A phenylalanine flanked by isoleucines and a leucine marks a hydrophobic stretch of helix on the target, a nucleotide pyrophosphohydrolase. The starting design, a 73-residue minibinder, laid its first helix across this site, with its second helix alongside. All structures here were modelled, and the effects on binding were predicted from them rather than measured.

Target: MEQLINNIEQWSTERGLHEGSPIRQFDKLVEEFGELVKGQNKQDKEMIKDSVGDMFIVLTIMVQQIKKIMKIEDSDPLMQSAVIFSYILRDVELNTVDYILTLGELGDKLLVFTEERTDLVSLSYILTKITDLIALLDVTAHFNNTDIKTCVQQAYDEIKNRKGKIIDGKFIKEADL

Starting binder: RRRRRRKELEYRIAIAIAFIGVLRLNIRRLPRADIDEERKAKKKKILEKALKEAEEELAELEEELEEEEEEEE

Every replacement was made in the binder, and each variant was compared with the template, the best design up to that point.

The first variant changed valine 22 to glutamine, in the first helix, where the valine rested on the target's Thr131 and Asp132. This was predicted to be severely damaging. No reliable binding mode emerged, perhaps because a longer, polar side chain fitted poorly there.

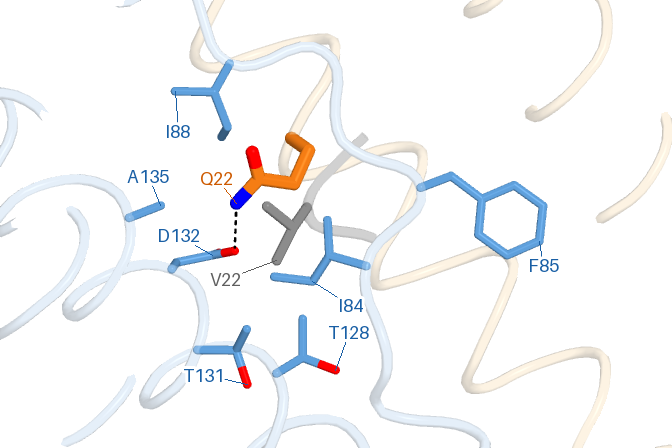
Valine 22 to glutamine near the target's Thr131 and Asp132, with the old side chain gray, the new one orange and target residues blue. Dashes in these pictures mark polar contacts in a single prediction; the description keeps to bonds found in a majority of the models.

Next came tyrosine 11 to methionine, leucine 25 to phenylalanine and lysine 43 to proline. Tyr11 had lain against the target's Lys67, Ile72 and Leu127 and hydrogen-bonded to Asp76. Leu25 had met the target's Asp132, and Lys43 its Ile88. The variant scored far below the template and could not be placed with confidence. Proline may have disrupted the second helix, though no replacement was isolated.

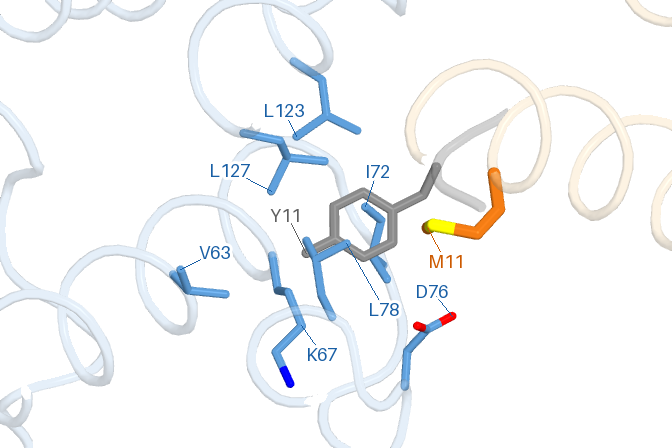
Tyrosine 11 to methionine among the target's Lys67, Ile72, Asp76 and Leu127.

Isoleucine 15 to leucine, at a contact with the target's Asp76 and Leu78, was combined with valine 22 to glutamate and leucine 25 to phenylalanine, both beside its Asp132. The set was predicted to be damaging. Leu15 kept the same partners and Phe25 only grazed the target, while Glu22 brought a negative charge near Asp132, a plausible source of repulsion.

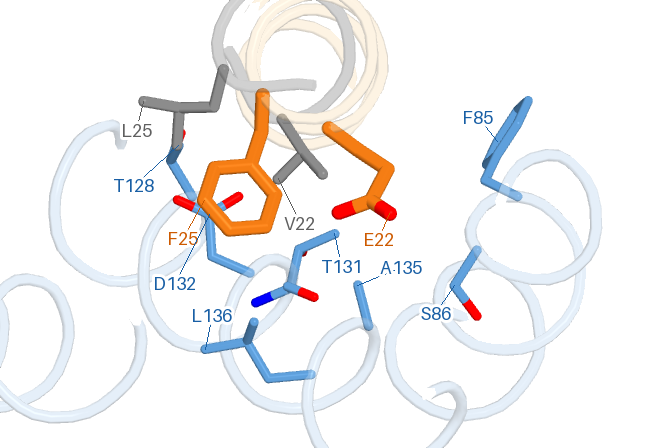
Valine 22 to glutamate and leucine 25 to phenylalanine near the target's Thr131, Asp132 and Leu136.

Another variant paired glutamate 10 to aspartate with alanine 14 to tryptophan. Glu10 had brushed the target's Leu120, and Ala14 had sat against its Leu123 and Ser124. The pair scored below the template. The binder shifted, Asp10 made no lasting contact and Trp14 met the target's Ile72 instead, suggesting too little room for the large ring in the original position.

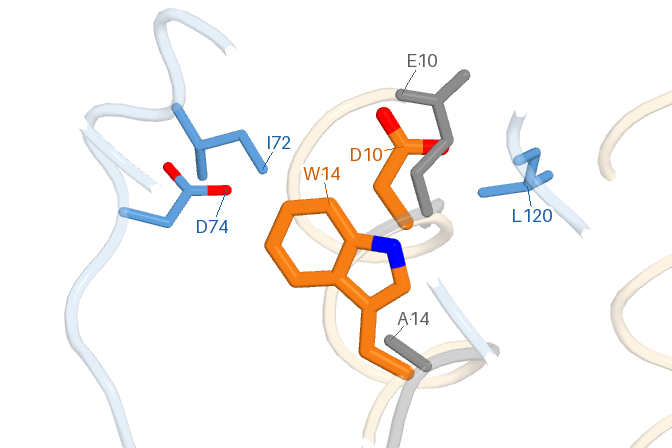
Alanine 14 to tryptophan and glutamate 10 to aspartate, with the old binder overlaid on the new pose, near the target's Ile72, Asp74 and Leu120.

Leucine 25 to phenylalanine was then joined by asparagine 26 to isoleucine, where the old residues touched the target's Asp132 and Leu89, respectively. This was predicted to be advantageous and became the template. Phe25 spanned the target's Leu89, Asp132 and Leu136, and Ile26 covered its Phe85, Ile88 and Leu89. Greater hydrophobic coverage probably helped, although the credit could not be divided.

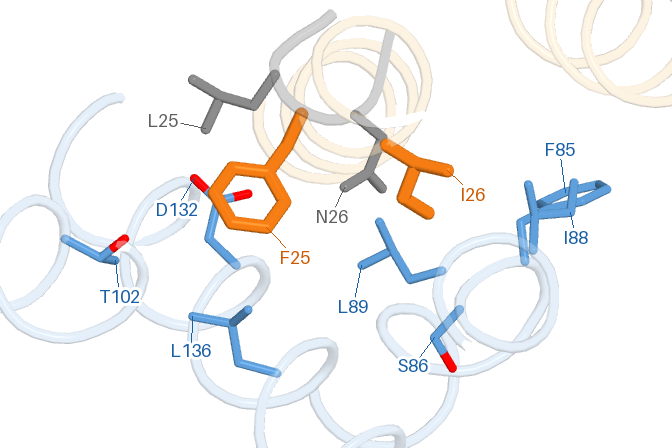
Asparagine 26 to isoleucine and leucine 25 to phenylalanine beside the target's Phe85, Ile88, Leu89 and Leu136.

In the second helix, lysine 43 to arginine altered a residue that leaned on the target's Ile88 and formed a salt bridge with Asp91. It scored below the template. Arginine kept both interactions and added a hydrogen bond to the Ile88 backbone, so the contacts did not explain the decline.

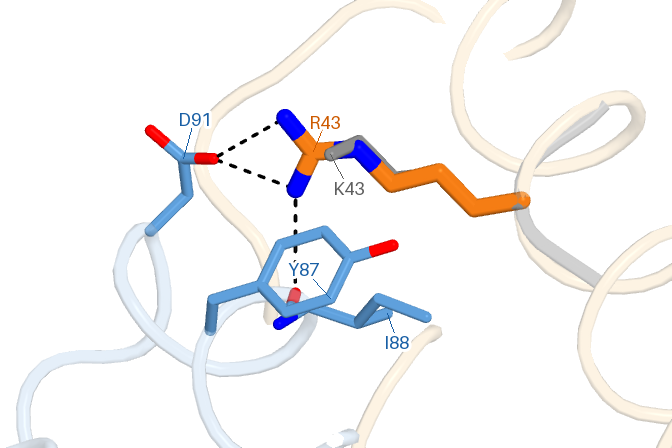
Lysine 43 to arginine beside the target's Ile88 and Asp91.

Aspartate 34 to asparagine fell in the binder's loop, at a backbone-to-backbone hydrogen bond with the target's Asp91. It was predicted to be tolerated, scoring about level, and was not carried forward. The bond persisted, as expected for one that needs no side chain.

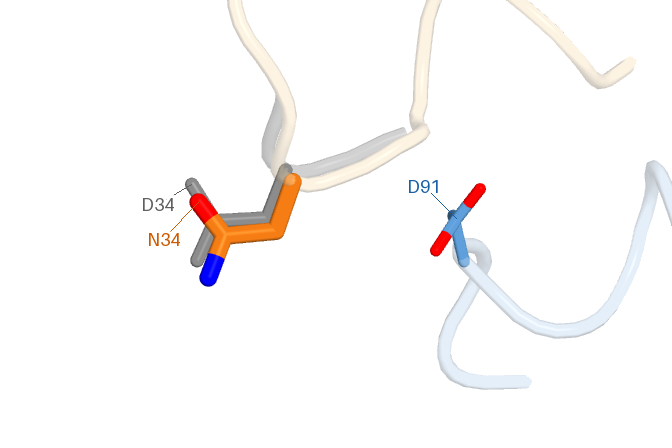
Aspartate 34 to asparagine next to the target's Asp91.

Arginine 32 to phenylalanine was tried with lysine 43 to valine. Arg32 had contacted the target's Val92 and the Glu93 backbone and paired with Asp98, while Lys43 had engaged its Ile88 and Asp91. The variant scored far below the template, with no dependable pose. Removing positive partners for both aspartates was a likely cause.

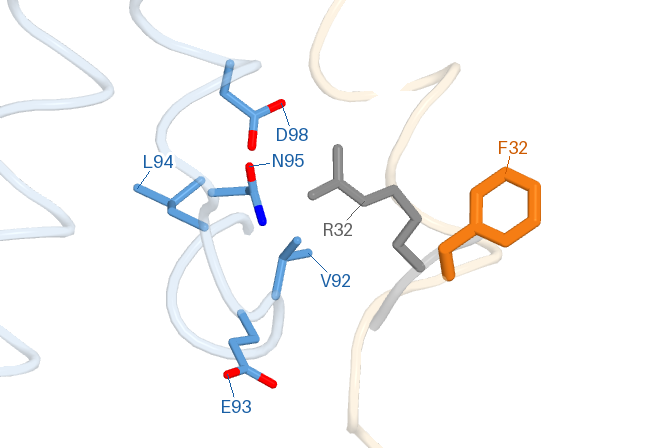
Arginine 32 to phenylalanine, overlaid on the template's pose, near the target's Val92, Glu93 and Asp98.

Isoleucine 26 to leucine, over the target's Phe85, Ile88 and Leu89, came with alanine 33 to proline, in the loop touching its Asp91. Together they were predicted to be strongly damaging. Leu26 traded the target's Ile88 for Ser86, and binder residues 33 to 35 lost their contacts with Asp91. Proline may have reshaped the loop, but the leucine could also have contributed.

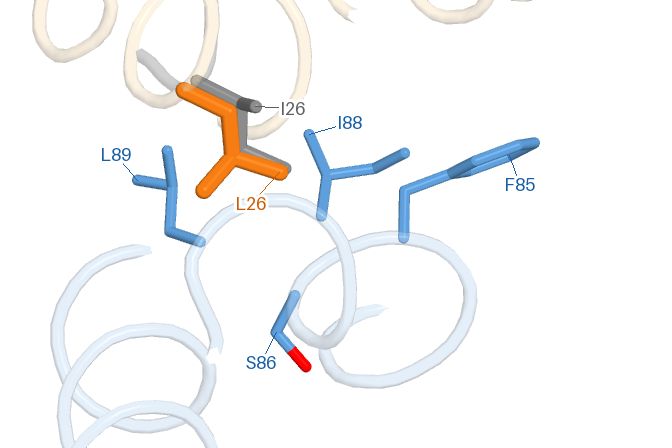
Isoleucine 26 to leucine beside the target's Phe85, Ser86, Ile88 and Leu89.

Valine 22 to arginine revisited the contact with the target's Thr131 and scored below the template. Arg22 reached across to hydrogen-bond with the target backbone at Ser81, Ala82 and Ile84, while the binder's Ala18 lost its backbone hydrogen bond to Thr131. As with glutamine and glutamate, a long polar side chain seemed ill-suited to this spot.

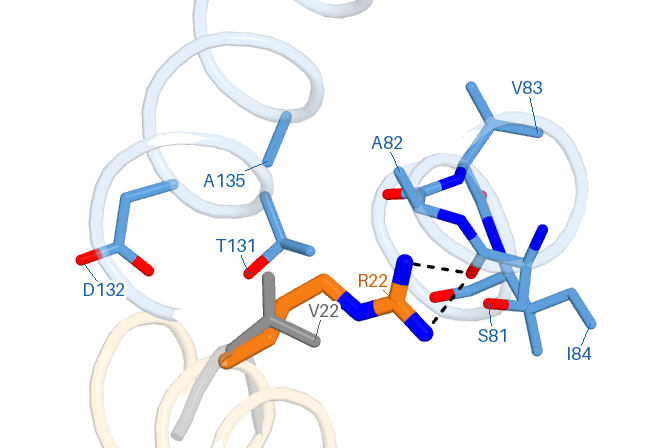
Valine 22 to arginine among the target's Ser81, Ala82, Ile84 and Thr131.

Tyrosine 11 to methionine returned alongside isoleucine 13 to leucine. Tyr11 had occupied the pocket around the target's Ile72, Asp76 and Leu127, and Ile13 had touched its Leu120. The prediction was that the pair was damaging. Leu13 kept its partner, but Met11 lost the target's Leu123 and the hydrogen bond to Asp76, making it the likelier cause.

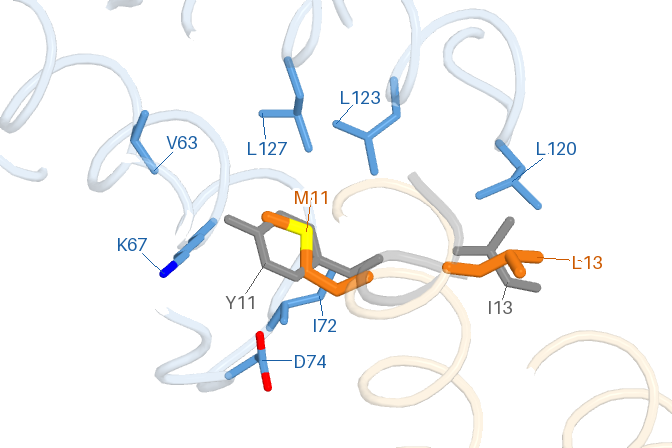
Tyrosine 11 to methionine and isoleucine 13 to leucine near the target's Ile72, Leu120 and Leu127.

Tyrosine 11 to isoleucine, alone in that same pocket, scored far below the template. No convincing complex formed in the model. A short, branched side chain presumably could neither fill the space nor donate a hydrogen bond to the target's Asp76.

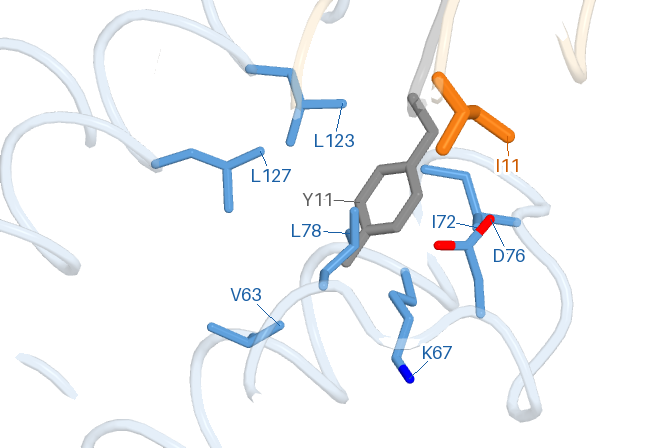
Tyrosine 11 to isoleucine among the target's Lys67, Ile72, Asp76 and Leu127.

Glutamate 8 to leucine changed a residue lying on the target's Ile72. It scored above the template and was carried forward. Leu8 touched both Ile72 and Asp74 of the target, probably suiting the former's hydrocarbon side chain while removing a like charge from near the latter.

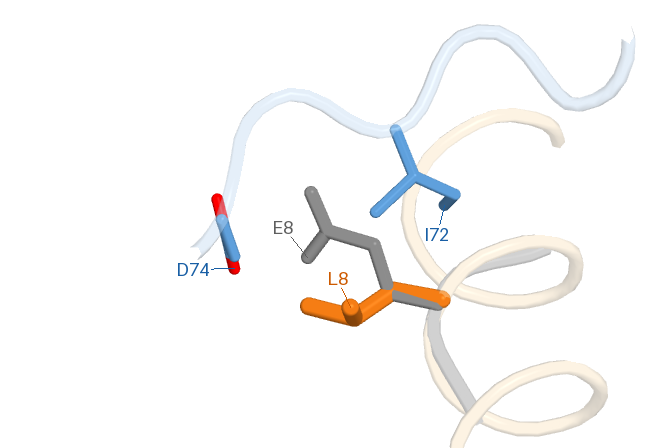
Glutamate 8 to leucine beside the target's Ile72 and Asp74.

Lysine 7 to arginine, tyrosine 11 to tryptophan and arginine 29 to lysine were made together. Lys7 had hydrogen-bonded to the target's Thr118, Tyr11 had held its pocket, and Arg29 had met the target's Leu89 and Asp98. The combination was predicted to be advantageous and became the template. Trp11 kept the tyrosine's contacts, including the Asp76 hydrogen bond, and added the target's Ile66 and Met70. Lys29 preserved the salt bridge to Asp98, whereas Arg7 moved near the target's like-charged Lys71. The larger ring was the most plausible contributor, though it was never tested alone.

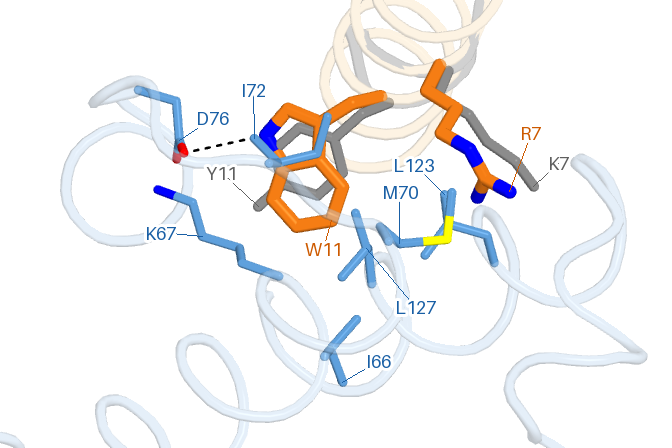
Tyrosine 11 to tryptophan and lysine 7 to arginine near the target's Ile66, Met70, Ile72 and Asp76.

Phenylalanine 19 to leucine altered a contact with the target's Ser81 and Ile84, and scored below the template. Leu19 exchanged Ile84 for the target's Phe85, and Trp11 lost its hydrogen bond to Asp76. The aromatic ring may have helped seat the whole helix.

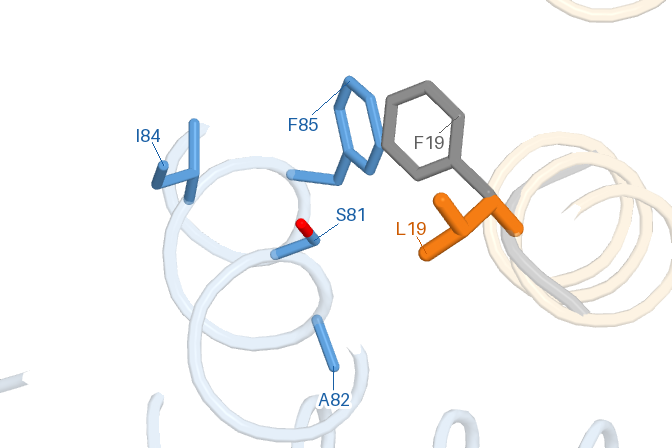
Phenylalanine 19 to leucine beside the target's Ser81, Ile84 and Phe85.

The best design therefore carried Arg7, Leu8, Trp11, Phe25, Ile26 and Lys29. It scored far above the start, with a confidently predicted interface.

Final binder: RRRRRRRLLEWRIAIAIAFIGVLRFIIRKLPRADIDEERKAKKKKILEKALKEAEEELAELEEELEEEEEEEE

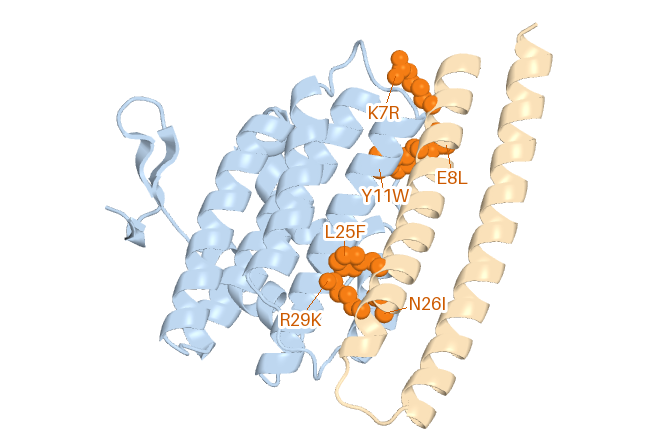
The final complex, with the target pale blue, the binder pale orange and side chains differing from the start as orange spheres.

The predictions favored a helix with a large, hydrogen-bond-donating aromatic at position 11, by the target's Asp76, and leucine at 8, by its Ile72 and Asp74. They favored compact nonpolar residues at 14 and 22, phenylalanine at 19, and the Phe25 and Ile26 pair over the target's Phe85, Leu89 and Leu136. Positive residues at 29 and 32 suited the target's Asp98, and lysine remained the preferred residue at 43, by its Ile88. They argued against long polar side chains at 22, nonaromatic ones at 11 and, less certainly because these came in combinations, bulk at 14 and proline at 33 or 43.